Editing an antibody against a gamma-butyrobetaine hydroxylase-like domain

The starting design is an antibody Fv that sits across two strands of its target, a gamma-butyrobetaine hydroxylase-like N-terminal domain-containing protein from Lipacirellulaceae. All structures and binding effects here are computed, and none has been tested by experiment.

Target: MSIISAPRDVQALRGESVLRIVWPDREDRLAFRFARGECQCAQCVNEWTGARILDPETVPLDITIEQMELVGAYAVRIHWSDGHQSGLYTWERLRKLGEQSTSSGSAS

Starting design: VH: EVQLVESGGGLVQPGGSLRLSCAASGYNVDDYYMNWVRQAPGKGLEWVGWISFYNGKTTYAADFKRRFTFSLDTSKSTAYLQMNSLRAEDTAVYYCAKNGGPLSIFLRGFDVWGQGTLVTVSS VL: DIQLTQSPSSLSASVGDRVTITCSASQDIYILLNWYQQKPGKAPKVLIYFADRLQSGVPSRFSGSGSGTDFTLTISSLQPEDFATYYCQQEDPSTSTFGQGTKVEIK

Here is the predicted structure of the unmutated complex.
Amino acid sequence: MSIISAPRDVQALRGESVLRIVWPDREDRLAFRFARGECQCAQCVNEWTGARILDPETVPLDITIEQMELVGAYAVRIHWSDGHQSGLYTWERLRKLGEQSTSSGSAS
Amino acid sequence: EVQLVESGGGLVQPGGSLRLSCAASGYNVDDYYMNWVRQAPGKGLEWVGWISFYNGKTTYAADFKRRFTFSLDTSKSTAYLQMNSLRAEDTAVYYCAKNGGPLSIFLRGFDVWGQGTLVTVSS
Amino acid sequence: DIQLTQSPSSLSASVGDRVTITCSASQDIYILLNWYQQKPGKAPKVLIYFADRLQSGVPSRFSGSGSGTDFTLTISSLQPEDFATYYCQQEDPSTSTFGQGTKVEIK
């Protein structure tokens, strides 16, 4: 079972095109385009087969976040500039994406 | 320096109307909600609602939804509170205040307030 | 709608005393509770957000605790400048509610 920990801050930095996530133990920065391409909602992923409906290459290069809102104690809903707003990003999901970005080539 | 300056308060008769202004400076207004809060003399704080400079979205406390309207002049970084059908119980100091806004999910309280403008509704 | 009830409505204390003010919510608000100080003739000033996070520039003698429905503001050693009225506030994007306030008077 994954450790579920609420972040201390989640902030869209439009000037840098990153979603900044401050955890108790680390900070992650997710590019907007990466986070948008990783949406897991039913419009972006077939829930039955797991196949990706959204082609990440179709996400606009200038995608940005227009609004975010807390959902319960466990997730954020993001309203994207392409009109997409059906996806929830759980704390567990955001943590996994942050760790994935670090292990796949983050600069120190 | 971040500043909020309310204006437009004054004496008005019951049934009248008044428009308050909140001029904001020293920060990017698009990143934050602008809240209105009132305080009747000797009483506590009462939230009226907020407006977003980014997209004009508004939320009103239920008691004010019919009589109070928020609007913006984005070229002047100014928010407005239009108050109609005023009653004696609307007598209060009216504050504007900013908080976290649409680009953060944690609204960290109202960190900057204006000094308030007094509205008195009396015959 | 969410109701916030503060206790006590007022109190008198001496400089150096530990002061505790409580705020009870009518439903679970997680940690979305802020504390404010207001002095006569002045706008309120946020002290604590997210139940226990100290606002920048606020003295460390102020602290907050709680989650769910029961929250506490503590002043560990009351100072003369802490004479004020204190408010709790529930805050989320859809609504906000203030408690009725607690007046702290210095003996």

Numbering runs sequentially along each chain. Antibody residues always carry VH or VL, and all others belong to the target.

CDR-H3 makes most of the contacts, along the strands running from Arg8 to Ala12 and from Glu66 to Leu70. VH Pro102 and VH Leu103 form backbone hydrogen bonds with Met68 and Ala12, respectively. VH Ile105 nestles among Val10, Met68, Glu69, Val76 and Trp91, VH Phe106 lies against Arg8 and Asp9, and VH Arg108 makes a salt bridge with Asp9.

Around this loop, VH Tyr54 meets Arg14 and Glu66, VL Tyr30 touches Ala73, and VL Leu32 rests on Leu70. VL Arg53 sits near the similarly charged Arg8. Each variant is built on the baseline, the best design so far, and compared with it.

1. Q: Can the VL Pro93 to Ile variant out-bind the starting design? A: Yes, it is predicted to. The proline in CDR-L3 has no lasting contact with the target, while isoleucine reaches Gln67 and Glu69. Its branched hydrocarbon probably covers the nonpolar stems of these polar side chains. Elsewhere, VH Ser104 gains a hydrogen bond to Asp9, and VL Arg53 gains one to the Arg8 backbone. This variant becomes the baseline.

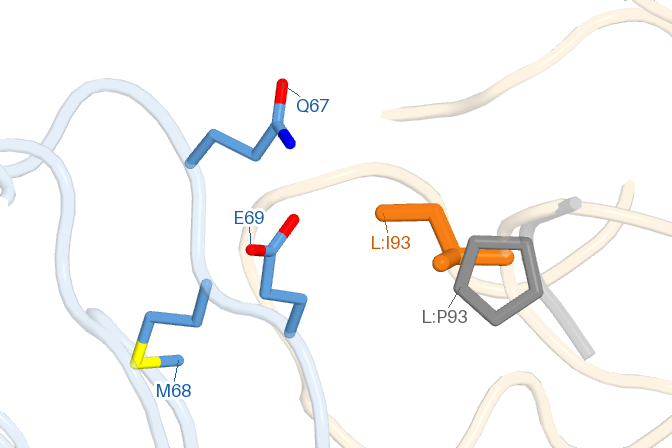
VL Pro93 to Ile beside Gln67, Met68 and Glu69, with the old side chain in gray, the new one in orange and target residues in blue. In every panel, a dashed line is a polar contact in that particular model; the text counts only contacts that most of the models share.

2. Q: How is the favourability of binding affected by VH Ile105 to Thr together with VL Arg53 to Tyr? A: It goes down sharply in the prediction. Threonine touches Leu70 and Val76 but gives up the isoleucine's contacts with Val10, Met68 and Trp91, including a backbone hydrogen bond to Val10. VH Pro102 also lets go of Gln67 and Met68. In CDR-L2, tyrosine removes the like-charge pairing and hydrogen-bonds to Arg8. A hydroxyl among greasy residues may unsettle CDR-H3, but the two edits cannot be judged separately. Neither is kept.

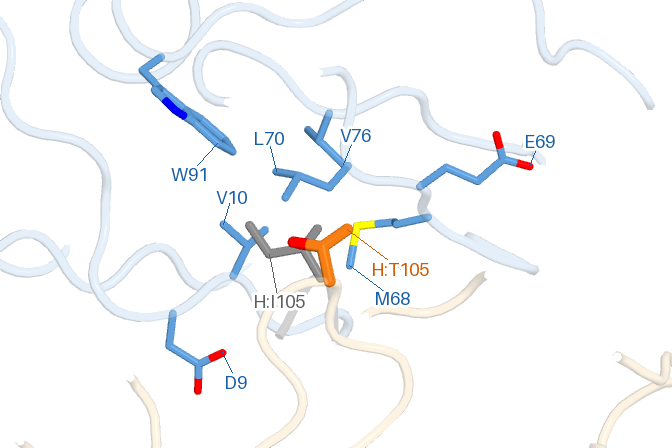
VH Ile105 to Thr among Val10, Met68, Leu70, Val76 and Trp91.

3. Q: What is the modelled effect on binding of VH Leu103 to Asn with VH Ile105 to Ala? A: Positive. Asparagine keeps the backbone bond to Ala12, though it loses the leucine's contact with Arg14. Alanine keeps the backbone bond and contact with Val10 while leaving Met68, Val76 and Trp91. VH Phe106 now reaches Pro7 and Trp91 and leaves Arg8, and VH Tyr54 gains a hydrogen bond to Glu66. The smaller side chain may let the neighbouring ring settle in, though either edit could be responsible for the gain. Both carry forward.

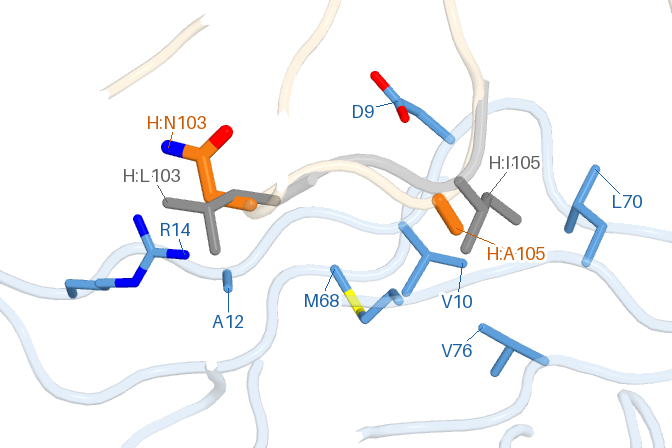
VH Leu103 to Asn and VH Ile105 to Ala near Val10, Ala12, Arg14 and Met68.

4. Q: Could you say whether VH Phe106 to Tyr is a favourable change? A: It is predicted to be neutral. Tyrosine adds a hydrogen bond to the Pro7 backbone and contacts with Arg8 and Val10, but loses the phenylalanine's contact with Trp91. The bond from VH Ser104 to Asp9 also goes. Gains and losses seem to cancel, and phenylalanine stays.

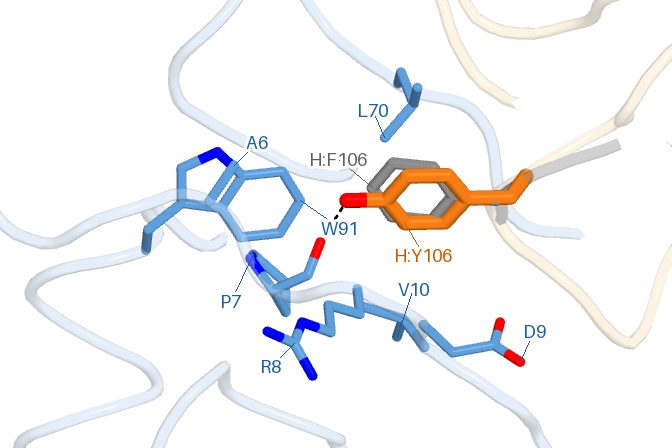
VH Phe106 to Tyr with Pro7, Arg8, Val10, Leu70 and Trp91.

5. Q: Can the VH Pro102 to Asn variant out-bind the baseline? A: Yes, the prediction says it can. Proline lies against Gln67 and bonds to the Met68 backbone. Asparagine instead hydrogen-bonds to Gln11, using both its backbone and its side chain. Unlike proline, it has a backbone NH and a polar amide to offer.

New hydrogen bonds also link VH Asn103 to Arg14, VH Ser104 to the Val10 backbone and VH Asn55 to the Glu66 backbone, while VH Tyr54 loses its bond to Glu66. Closer pairing with the strand around Gln11 plausibly explains the gain. This is the new baseline.

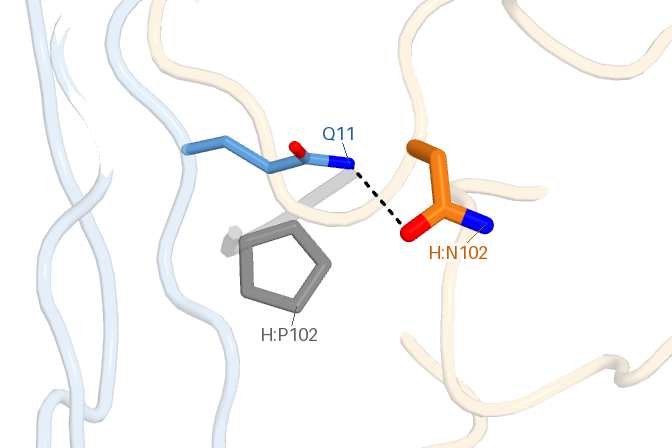
VH Pro102 to Asn beside Gln11, with the old binder laid onto the new pose.

6. Q: How does binding respond to VH Ser52 to Leu combined with VL Leu32 to Asn? A: It is essentially unaffected in the model. In CDR-H2, the serine has no steady contact and leucine only grazes Glu66. In CDR-L1, asparagine retains just a trace of the contact with Leu70. VH Tyr33 gains a hydrogen bond to Gln67, with no evident net benefit. The baseline stands.

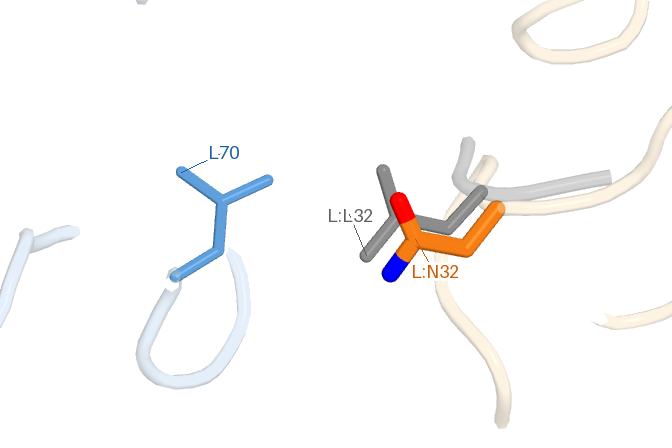
VL Leu32 to Asn beside Leu70.

7. Q: What is the predicted effect of VH Phe106 to Tyr now that VH Asn102 is in place? A: Neutral. The tyrosine again bonds to the Pro7 backbone and meets Arg8, this time giving up Val10 as well as Trp91. VH Asn55 loses its bond to Glu66. Trading nonpolar contact for a hydrogen bond appears to be an even exchange, so the edit is set aside.

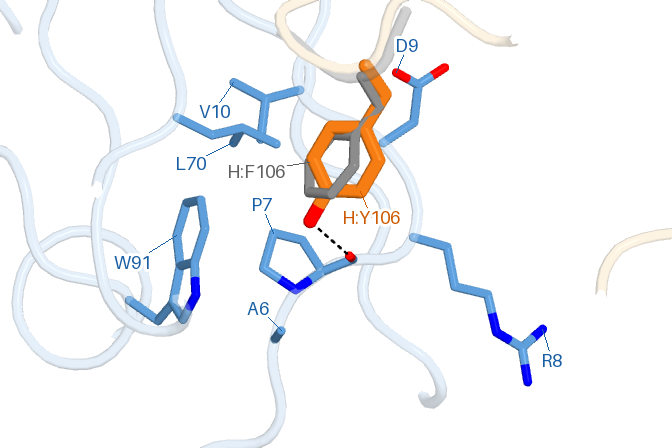
VH Phe106 to Tyr near Pro7, Arg8, Asp9, Val10 and Trp91.

8. Q: Is VH Tyr54 to Pro a favourable change for binding? A: No, it is predicted to be unfavourable. The tyrosine lies against Arg14 and Glu66, and proline holds on to neither. A broad ring suits the long stems of these charged residues, and losing that cover is the likely cost. Proline may also constrain CDR-H2. Tyrosine stays.

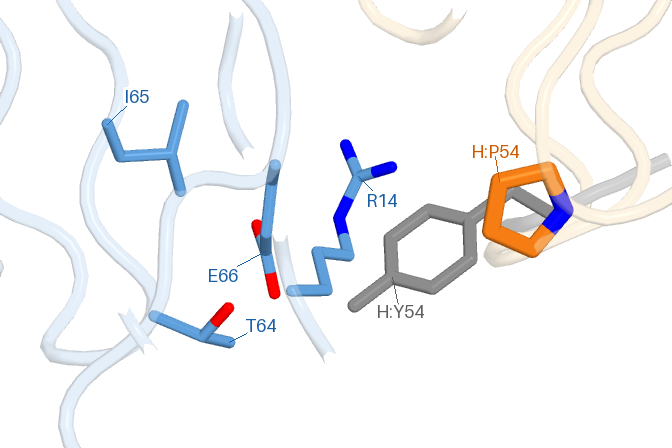
VH Tyr54 to Pro with Arg14, Thr64, Ile65 and Glu66.

9. Q: Can a variant with VH Asn55 to Ile and VL Leu32 to Tyr out-bind the baseline? A: No, the two are predicted to tie. Isoleucine replaces a hydrogen bond to the Glu66 backbone with simple contact against that residue. Tyrosine maintains the contact with Leu70 and adds a bond to the Gly72 backbone, while VH Arg108 gains one to the Arg8 backbone. The edits may offset each other or may both matter little. Neither is adopted.

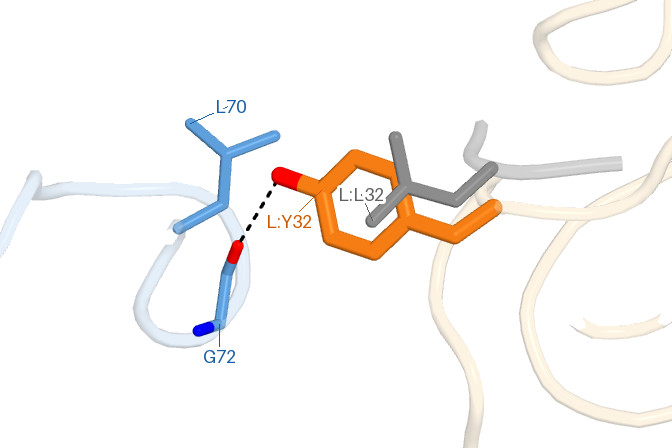
VL Leu32 to Tyr beside Leu70 and Gly72.

10. Q: How is the favourability of binding affected by VH Ser52 to Leu alone? A: Computed binding stays about level. As in variant 6, leucine just brushes Glu66, where serine makes no lasting contact. The position seems too peripheral for the added bulk to bury much surface. Serine remains.

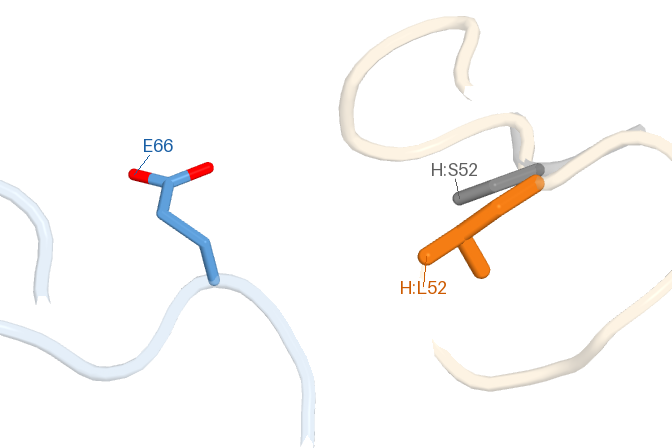
VH Ser52 to Leu near Glu66.

11. Q: What is the expected effect of VL Leu33 to Phe on binding? A: Neutral. Neither side chain engages the target from this CDR-L1 position, so the ring has no apparent partner there. The baseline is unchanged.

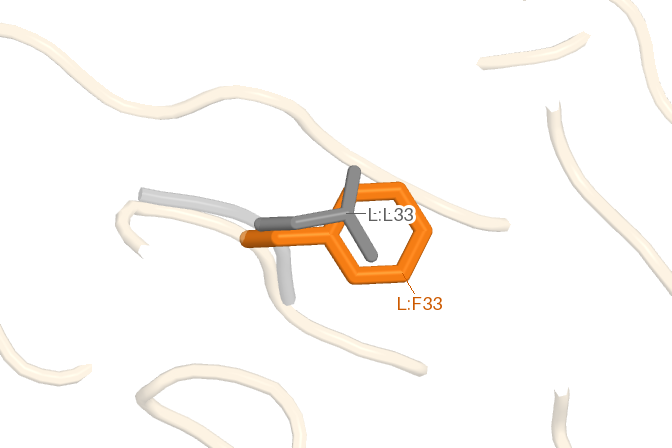
VL Leu33 to Phe, with no target residue close enough to be drawn.

12. Q: Could you say whether VL Leu32 to Asn is favourable by itself? A: It is predicted to be neither favourable nor harmful. The polar amide makes only glancing contact with Leu70, where leucine rests against it. Since weakening this hydrophobic contact has no clear cost, it probably contributes little. Leucine is retained.

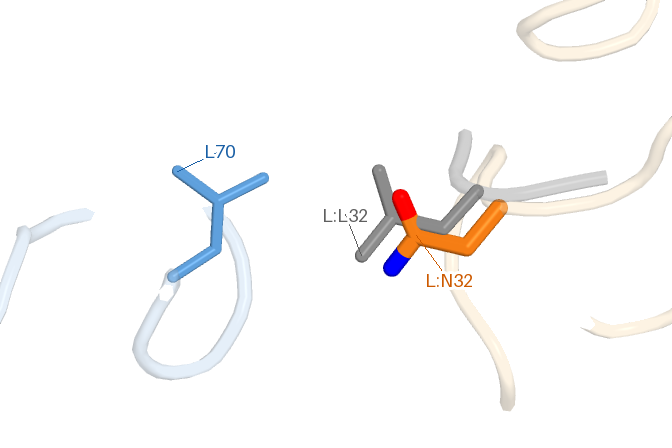
VL Leu32 to Asn next to Leu70.

13. Q: Can a variant with VH Asn102 to Arg and VH Phe106 to Tyr out-bind the baseline? A: No, it ties in the prediction. Arginine keeps the backbone hydrogen bond to Gln11 but loses the side-chain one. Tyrosine once more bonds to the Pro7 backbone and leaves Val10 and Trp91. As tyrosine alone is neutral, this suggests that the backbone at VH position 102 matters more than the asparagine's amide. Neither edit carries forward.

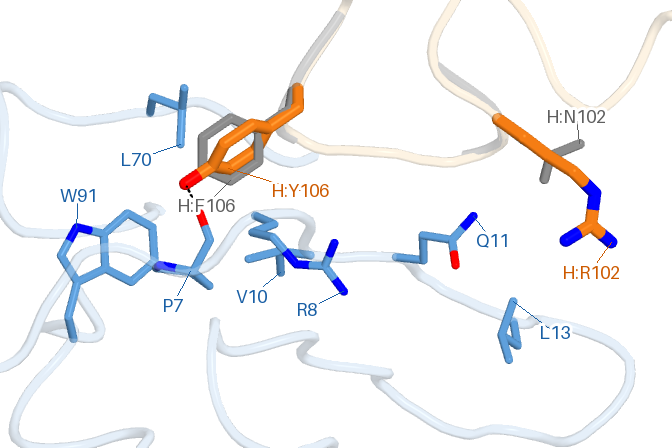
VH Asn102 to Arg and VH Phe106 to Tyr with Pro7, Val10, Gln11 and Trp91.

14. Q: How is the favourability of binding affected by VH Ser104 to Lys? A: It is predicted to fall steeply. Serine hydrogen-bonds to Asp9 and the Val10 backbone from the middle of CDR-H3. With lysine, the model finds no reliable placement for the antibody, so new contacts cannot be read. A positive charge might seem a good match for Asp9, but the long side chain probably does not fit where the loop runs so close to the strand. Serine stays.

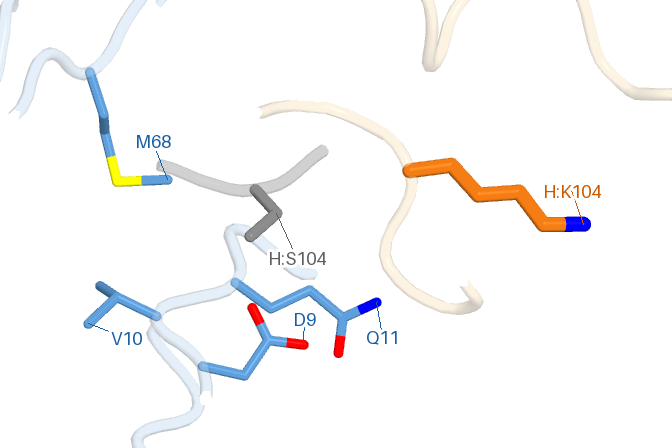
VH Ser104 to Lys near Asp9, Val10, Gln11 and Met68, with the variant laid onto the earlier design's pose.

15. Q: What is the modelled effect of VL Asp92 to Thr? A: Neutral. The aspartate in CDR-L3 only skims Leu70, and threonine has no steady contact. Removing a charge this far out on the rim appears to matter little, and the edit is dropped.

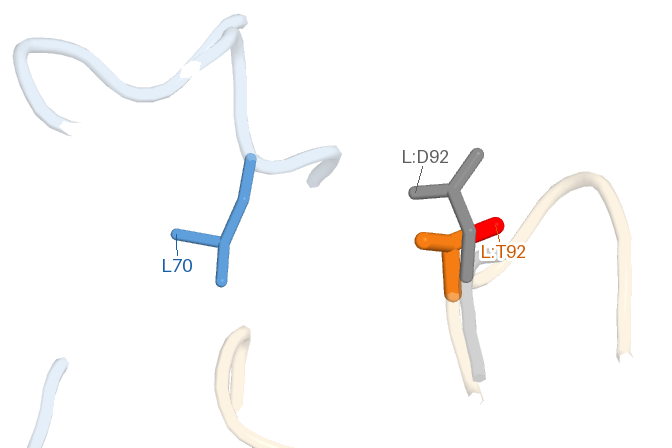
VL Asp92 to Thr near Leu70.

16. Q: Is VL Leu32 to Phe with VL Arg53 to Ser a favourable change? A: The pair is predicted to be neutral. Phenylalanine rests on Leu70 much as leucine does. Serine removes the positive charge near Arg8 and makes no contact of its own. That repulsion may be mild to begin with, perhaps screened by water. The baseline holds.

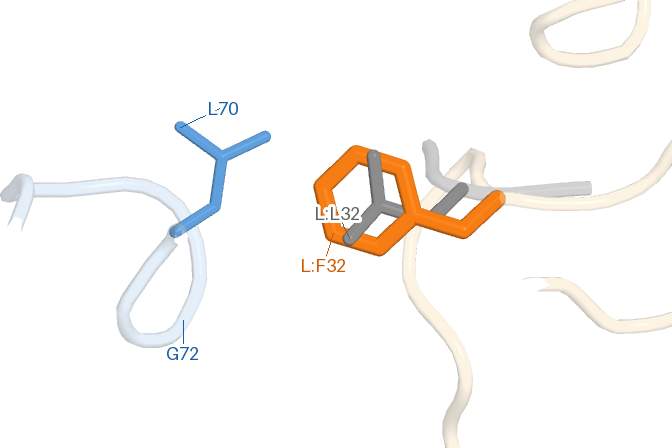
VL Leu32 to Phe beside Leu70 and Gly72.

17. Q: Can the VH Asn55 to Lys variant out-bind the baseline? A: No, a tie is predicted. Lysine lies along Glu66 and forms a salt bridge with it, replacing the asparagine's hydrogen bond to the backbone. Surface salt bridges often barely repay the cost of displacing water, which could explain the even trade. Asparagine stays.

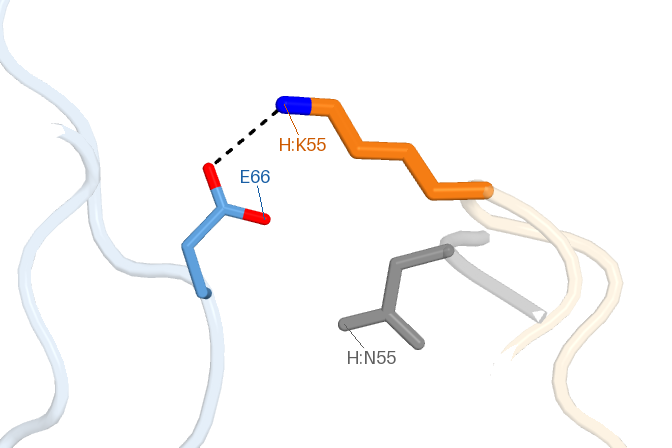
VH Asn55 to Lys beside Glu66.

The best design overall is variant 5, which carries VH Pro102 to Asn, VH Leu103 to Asn, VH Ile105 to Ala and VL Pro93 to Ile. It is predicted to bind far better than the start, with a confidently modelled interface.

Final design: VH: EVQLVESGGGLVQPGGSLRLSCAASGYNVDDYYMNWVRQAPGKGLEWVGWISFYNGKTTYAADFKRRFTFSLDTSKSTAYLQMNSLRAEDTAVYYCAKNGGNNSAFLRGFDVWGQGTLVTVSS VL: DIQLTQSPSSLSASVGDRVTITCSASQDIYILLNWYQQKPGKAPKVLIYFADRLQSGVPSRFSGSGSGTDFTLTISSLQPEDFATYYCQQEDISTSTFGQGTKVEIK

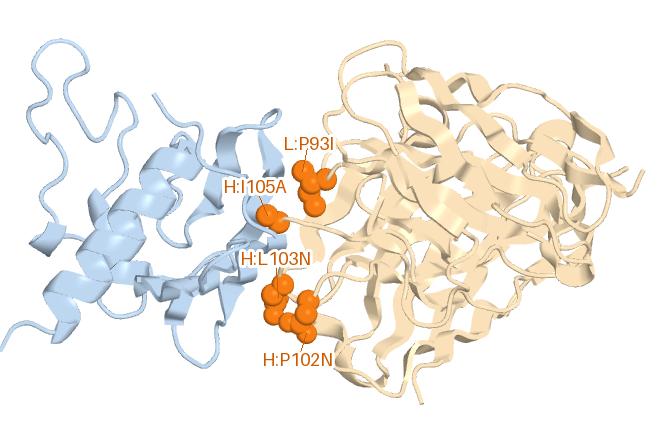
The whole final complex, with the target in pale blue, the binder in pale orange and side chains that differ from the start as orange spheres.

For this target, the predictions favour a CDR-H3 that hydrogen-bonds closely along the strand from Asp9 to Ala12. VH position 102 needs a backbone able to bond to Gln11, as asparagine and arginine both provide. VH Asn103 and VH Ala105, favoured as a pair, bond to the backbones of Ala12 and Val10, with the small VH Ser104 between them. An aromatic ring at VH position 106, phenylalanine or tyrosine, covers Asp9 and Leu70, and VH Arg108 pairs with Asp9 throughout the starting and final interfaces, though its role is untested.

On the flanks, the predictions favour tyrosine at VH position 54 against Arg14 and Glu66, and isoleucine at VL position 93 against Gln67 and Glu69. The substitutions tried at VH positions 52 and 55 and VL positions 32, 33 and 92 make little difference. The changes to avoid are lysine at VH position 104, proline at VH positions 54 and 102, and the combination of VH Thr105 with VL Tyr53.